# Reading a nanobody interface against a DUF4288 protein

The target is a bacterial DUF4288 domain-containing protein, and the sequence used here may cover just one domain of it. The binding site lies largely across its beta strands, with loops and helices at the edges. The binder is a nanobody (VHH) of 117 residues.

Target sequence: MTYSKNVAPYGWYVASYLLRFVELDQSGNDDPEKRFISWENTVLIKAQNLDEAYDKTVEIALAATEPYKGGEDGVNMQWVFEGLTDILPIYEELGDGAEIMWAEYGPRKLRNIRKRIREKSEMYQ

Starting binder: QLQLVESGGGLVQAGGSLRLSCTASGSPDSMGWFRQGPGKEREFVASIIWIDGTAYYVDSVKGRFTISRDNAKNTLYLQMNSLKSEDTAVYYCAAFVQTGQAPDAHWGKGTRVTVSS

Predicted starting complex, target first:
């Protein structure tokens, strides 16, 4: 099977982006040594090319970043967009069993590979 | 609306221990502890990824505090050992729930910990 690299033959991309949780009234929100809760979202994108897919992902991510007041005390909060972590073309037509993303991990001991495995019952909320 | 109920705060002498609990009315995607000391800003203390149990700590409590969970009871714990006066703070339970674009953040009302010298 032959693919054109970075081209989604069916027009679908999968993209991931990071949001960082910020309490706006705190100091040090730009300090790279400060710890922040972060969240990675993954979305499907319909696009004619990777550049378009990238730009649409940025738009989706920025739509999630409006500052707001949260909690009973009305704390000024914001999920700050940090950027994309990945964008991949989907090479198969979407359907049951289609591969939409992949990742390679460096060599690890088998016991550490197995630590990431969850039983079926552990998948329920 | 996710409800968070903290307990376990109190007065303790330096070097002592306390165990904080936080019970959630639902199943959050992650939970953690933050604290606000007198005259200070609220700071991260510890968090746990609910599904796999991976824990994170601020450096100042590493080795002294242990975060843990009981999934069956939707309860988060913070075991605080070797307490110091600088650990005096209101401790807040926080939970994050995925809702699509950005997670909803929920806060408890806090439980006061006072460490006397």
């Amino acid at each position: 099977m032959t693919y054109s690299k970075n081209v989604a033959p069916y027009g679908w991309y999968v993209a991931s982006y990071l949001l960082r949780f910020v309490e706006l009234d705190q100091s040090g929100n730009d300090d790279p040594e400060k710890r922040f809760i972060s969240w990675e979202n993954t979305v499907l994108i319909k696009a004619q090319n990777l550049d378009e897919a990238y730009d649409k992902t940025v738009e989706i991510a920025l739509a999630a970043t409006e500052p707001y007041k949260g909690g009973e005390d009305g704390v000024n909060m914001q999920w700050v967009f940090e950027g994309l972590t990945d964008i991949l073309p989907i090479y198969e037509e979407l359907g049951d069993g289609a591969e939409i993303m992949w990742a390679e991990y460096g060599p690890r001991k088998l016991r550490n590979i197995r630590k990431r495995i969850r039983e079926k019952s552990e998948m329920y909320q | 609306q996710l409800q968070l109920v903290e307990s376990g705060g109190g007065l303790v002498q330096a070097g002592g221990s306390l165990r904080l609990s936080c019970t959630a009315s639902g199943s959050p995607d992650s939970m953690g502890w933050f604290r606000q000391g007198p005259g200070k800003e609220r700071e991260f203390v510890a968090s746990i990824i609910w599904i796999d149990g991976t824990a994170y700590y601020v450096d100042s409590v590493k080795g002294r505090f242990t975060i843990s969970r009981d999934n069956a009871k939707n309860t988060l714990y913070l075991q605080m050992n070797s307490l110091k006066s600088e650990d005096t703070a209101v401790y807040y339970c926080a939970a994050f729930v995925q809702t699509g674009q950005a997670p909803d953040a929920h806060w408890g009302k806090g439980t006061r910990v006072t460490v006397s010298s």

All structures and binding outcomes here are computed predictions, with nothing measured at the bench. Each step tests one mutation against the reference, meaning the best design so far. Residues are numbered sequentially along each chain, without an antibody numbering scheme.

## Step 1: Q101P

Does Q101P, in the binder's CDR3 loop, affect binding?

Result: It doesn't appear to in the prediction, so Q101 stays.

The glutamine rests against target A64 and hydrogen-bonds to target N41 through the backbone. Proline keeps both contacts and adds a backbone bond to target Y17. An interaction that relies on the backbone may simply care little about this side-chain swap.

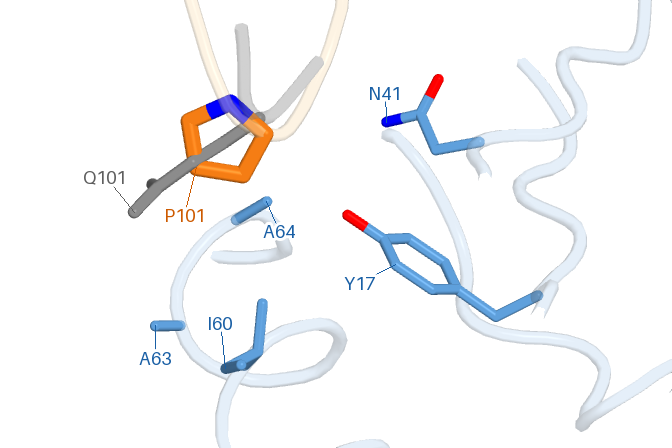
Q101P near target Y17, N41 and A64, with the old side chain gray, the new one orange and target residues blue. Here and below, any dashes link polar atoms that lie close in one sampled model; some don't hold up in repeat predictions, and the text doesn't count them.

## Step 2: D29G

Is D29G, in CDR1, an upgrade?

Result: No, the prediction is more of a sidegrade, and D29 stays.

Aspartate leans on target W39, whereas glycine makes no lasting contact. Binder Q98 also loses its hydrogen bond to target N41, while binder Q101 reaches target I60. The aspartate's contact seems dispensable in this setting.

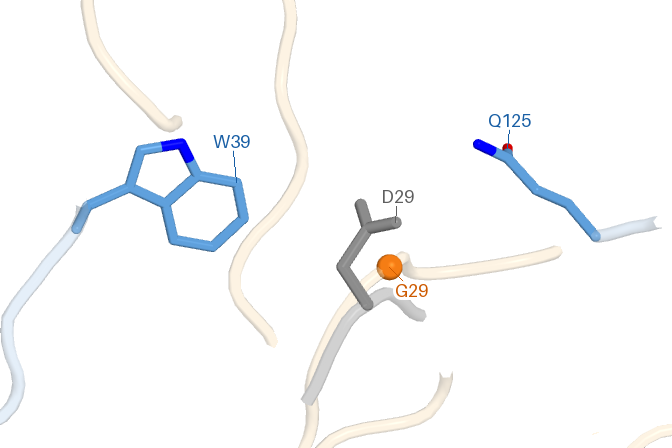
D29G with target W39 and Q125.

## Step 3: S47V

Would S47V, at the base of CDR2, make the binder bind any differently from the reference?

Result: No, predicted binding is essentially the same, and S47 stays.

Serine only grazes target I37, and valine, though more hydrophobic, finds no stable partner. Elsewhere, binder F34 meets I37 and binder I51 leaves target R118, with no apparent net benefit.

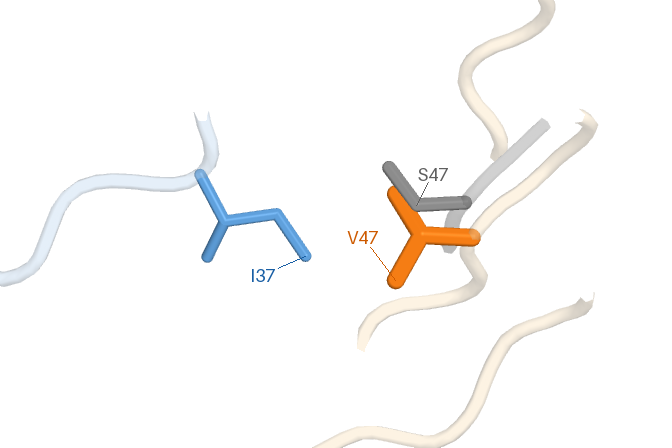
S47V with target I37.

## Step 4: F96N

Is the effect of F96N, in CDR3, on affinity positive, negative or null?

Result: Strongly negative, as computed. F96 stays.

The phenylalanine nestles among target F21, I37, W39 and W79. With asparagine, the complex cannot be placed reliably, so its contacts are unknown. A small polar amide is probably a poor substitute for a ring in such hydrophobic surroundings.

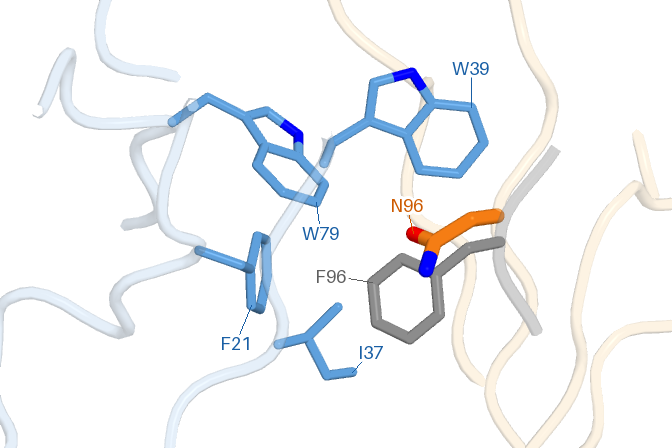
F96N with target F21, I37, W39 and W79.

## Step 5: I51R

Does I51R, in CDR2, change how the binder binds?

Result: It seems to: predicted binding improves, and R51 enters the reference.

Isoleucine lies against target R118. Arginine forms a backbone hydrogen bond with that residue but also brings two positive charges together, which is normally unfavorable. Meanwhile, binder F34 and A105 pick up target I37 and M77, respectively, and binder F44 leaves target R35. The bond or these shifts may outweigh the repulsion.

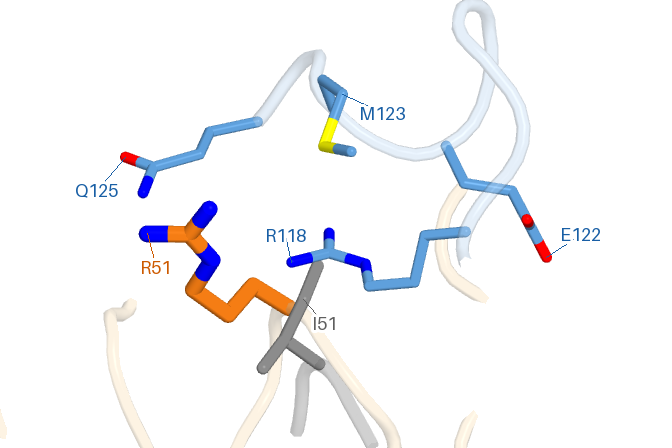
I51R with target R118, E122, M123 and Q125.

## Step 6: R51S

Is R51S, at the same position, an upgrade?

Result: No, it is a predicted downgrade, so R51 stays.

Serine removes the charge conflict, yet it loses the backbone bond and only brushes target R118 and Q125. It may be too short to engage this edge of the site.

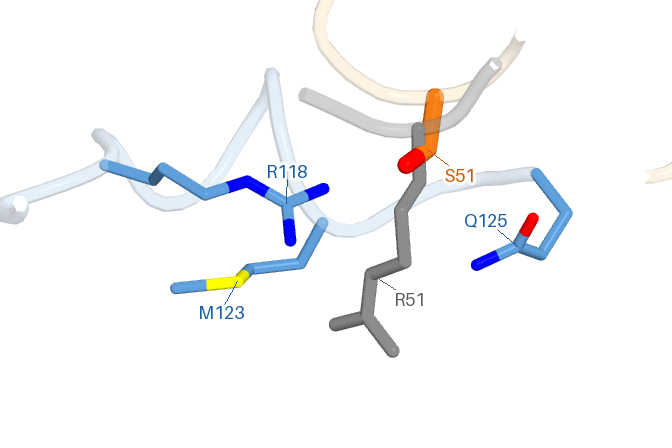
R51S with target R118, M123 and Q125.

## Step 7: A105V

Would A105V, late in CDR3, leave the binder holding the target any differently?

Result: Yes, it is predicted to bind more strongly, and V105 joins the reference.

Alanine touches target F21 and M77, with a backbone hydrogen bond to target Y68. Valine gives up that bond but extends the packing to target W79, and binder W107 gains target V75. The branched side chain plausibly covers this hydrophobic surface more fully.

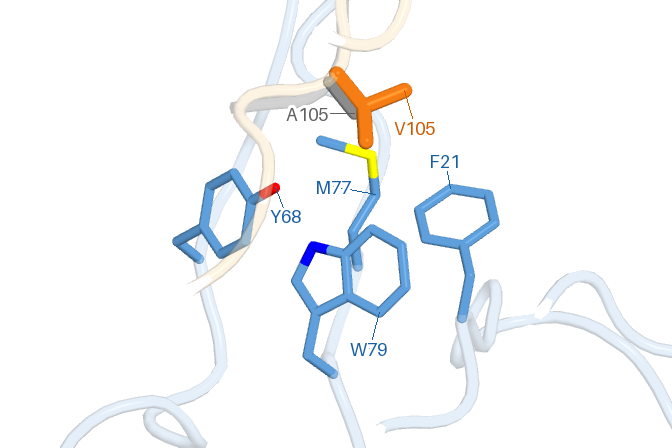
A105V with target F21, Y68, M77 and W79.

## Step 8: A102W

Is the effect of A102W, in the middle of CDR3, positive, negative or null?

Result: Negative, with a large fall in predicted affinity. A102 stays.

Alanine's methyl group sits against target W79. Tryptophan loses that contact and lies against target A63 and A64, which suggests that there is too little room for it beside W79.

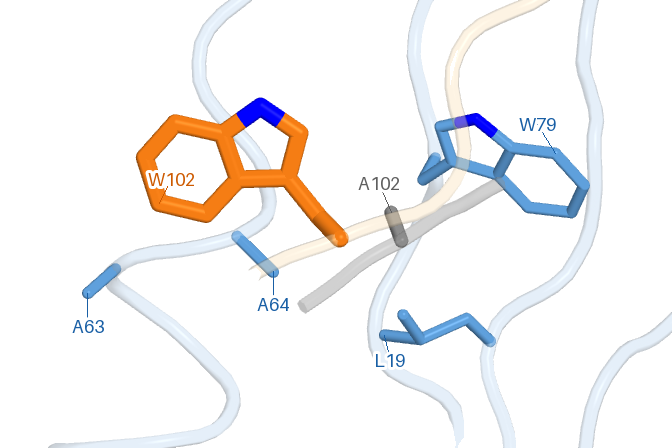
A102W with target L19, A63, A64 and W79.

## Step 9: V105E

Does V105E, which puts a charge into CDR3, affect binding?

Result: It seems to: modelled binding improves, and E105 replaces valine in the reference.

Glutamate keeps target F21 and M77, lets go of W79, and both touches and hydrogen-bonds to target Y68. Its methylene groups can supply packing while its tip accepts a hydrogen bond, a likely reason it suits this spot. The gain comes despite losses elsewhere, including a salt bridge between binder K109 and target E72.

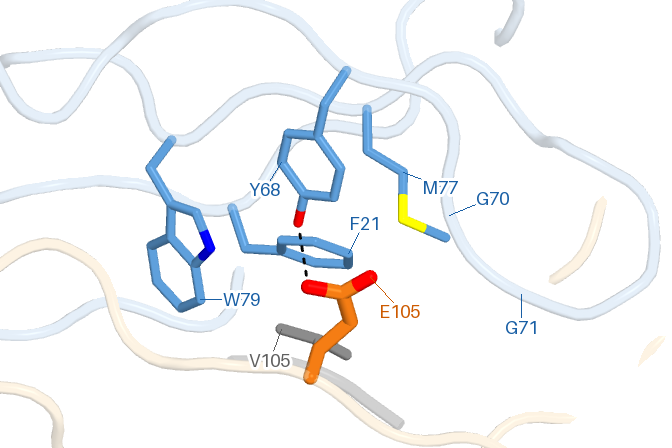
V105E with target F21, Y68, M77 and W79.

## Step 10: S47D

Is S47D, back at the base of CDR2, an upgrade?

Result: No, it is a steep predicted downgrade, and S47 stays.

Serine makes only glancing contact with target I37, and the aspartate variant yields no trustworthy arrangement to inspect. Since valine is tolerated in step 3, the cost may come from placing a charge near a hydrophobic surface.

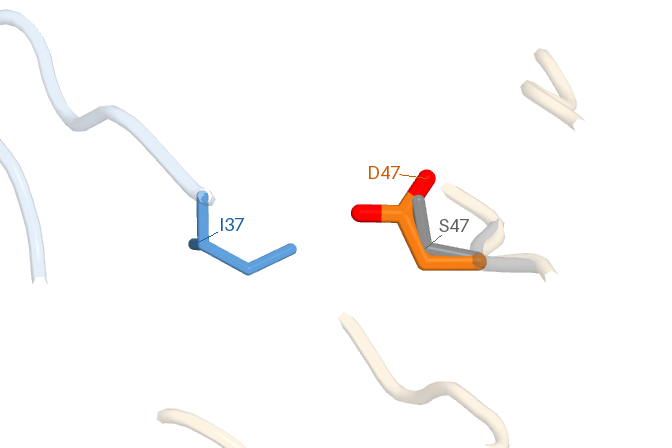
S47D, laid onto the reference's pose, with target I37.

## Step 11: P103W

Would P103W, in CDR3, make the binder bind any differently?

Result: Yes, far more weakly in the prediction. P103 stays.

Proline rests on target W39 and W79 and has a backbone hydrogen bond to W79. Tryptophan retains these and adds a bond to target N41, but binder Q98 and A102 lose their packing against the target. Replacing a compact, rigid residue with a bulky one may disturb the surrounding loop.

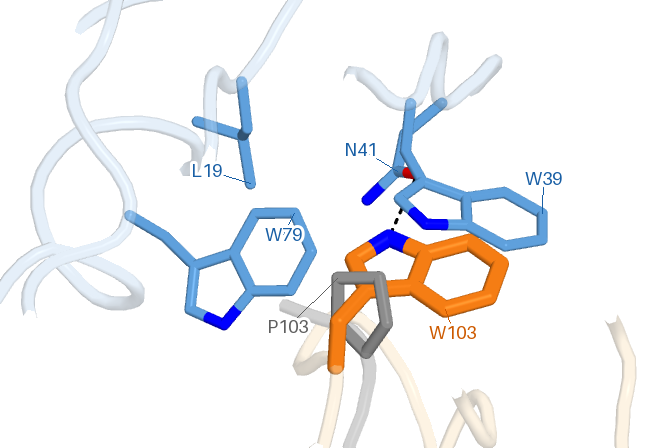
P103W with target L19, W39, N41 and W79.

## Step 12: S30L

Is the effect of S30L, in CDR1, on affinity positive, negative or null?

Result: Positive, as computed, and L30 is carried forward.

Serine scarcely reaches target W39, whereas leucine settles against it, and binder Q98 gains a hydrogen bond to the same tryptophan. A longer nonpolar side chain probably makes better use of the broad indole ring.

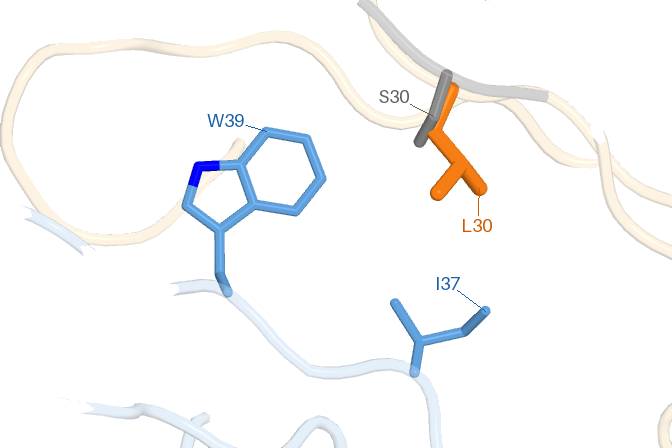
S30L with target I37 and W39.

## Step 13: F96L

Does F96L, a swap between hydrophobic residues in CDR3, alter binding?

Result: It seems to: predicted binding weakens, so F96 stays.

Leucine holds on to target W39 and W79 but misses F21 and I37. Binder D29 and L30 also come away from W39. Together with F96N, this suggests that the position needs the ring's size and shape as well as its hydrophobicity.

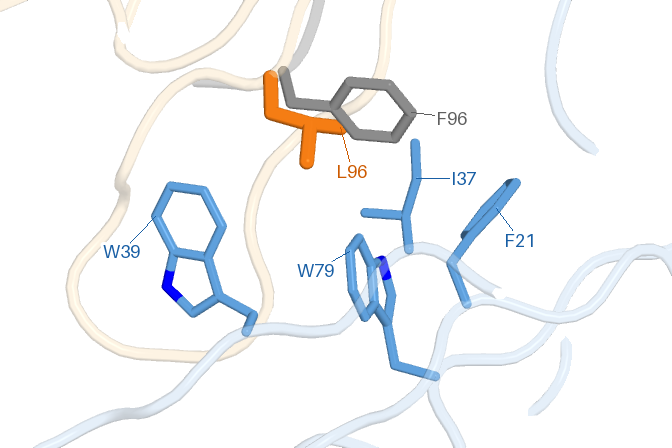
F96L with target F21, I37, W39 and W79.

## Step 14: R51I

Is R51I, a return to the starting CDR2 residue, an upgrade?

Result: No, it is a predicted sidegrade, and R51 stays.

In the current reference, arginine is still near the positive charge of target R118 but no longer makes the backbone bond. Isoleucine restores packing against R118. The absent bond might explain why arginine's earlier advantage has gone, though the contacts do not settle it.

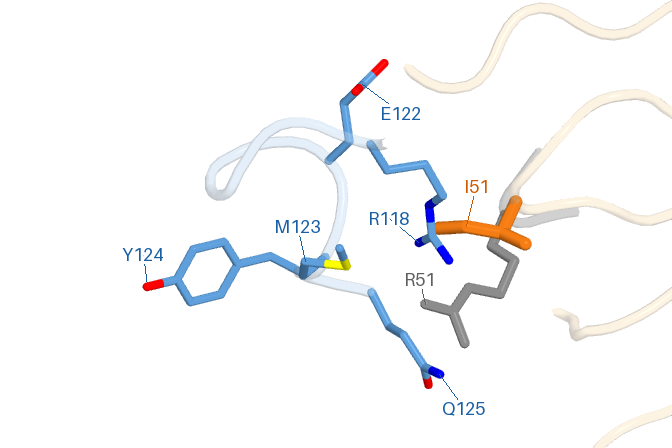
R51I with target R118, E122, M123, Y124 and Q125.

## Step 15: P103Y

Would P103Y, in CDR3, leave the binder binding any differently from the reference?

Result: Yes, it is expected to bind much more weakly. P103 stays.

Tyrosine keeps target W39 and W79, reaches L19, and hydrogen-bonds to W39 and N41. However, the backbone bonds from binder position 103 to W79 and from binder Q101 to N41 disappear, and binder L30 and F96 lose W39. As with tryptophan, a large ring seems to gain contacts at its neighbors' expense.

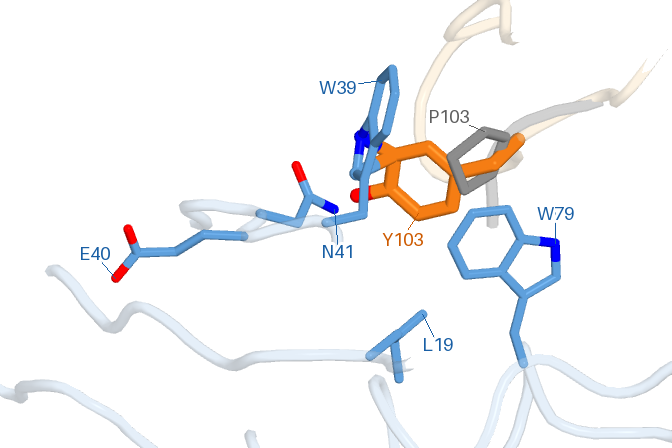
P103Y with target L19, W39, N41 and W79.

## What this target wants from a binder

The best design overall is the one from step 12. It carries S30L, I51R and A105E relative to the start and is predicted to bind far better, with a confidently modelled interface.

Final binder: QLQLVESGGGLVQAGGSLRLSCTASGSPDLMGWFRQGPGKEREFVASIIWRDGTAYYVDSVKGRFTISRDNAKNTLYLQMNSLKSEDTAVYYCAAFVQTGQAPDEHWGKGTRVTVSS

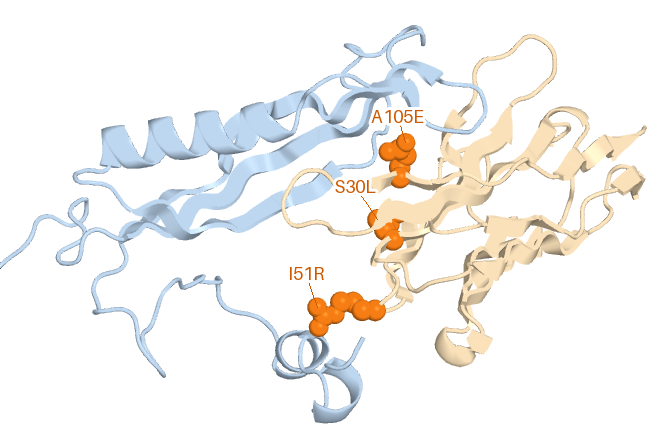
The final complex, with the target pale blue, the binder pale orange and side chains that differ from the start as orange spheres.

The predictions favor a binder that closely covers the target's aromatic residues F21, W39 and W79. CDR3 does much of this with a phenylalanine ring at 96, a small alanine at 102 and a compact proline at 103. They also favor a nonpolar leucine at binder position 30 against target W39, and a glutamate at 105 that both packs and hydrogen-bonds to target Y68.

Polar contacts surround this center: binder R42 and D59 form salt bridges with target E23 and R35, respectively, and binder E41 hydrogen-bonds to target S27, although no step tests them. Binder positions 29 and 101 each tolerate the one substitution tried, and 51 takes arginine or isoleucine about equally in the final design.

The predictions argue against bulky aromatics at binder positions 102 and 103, smaller or polar side chains at 96, aspartate at 47 and serine at 51. They favor added contact where it leaves the central packing in place.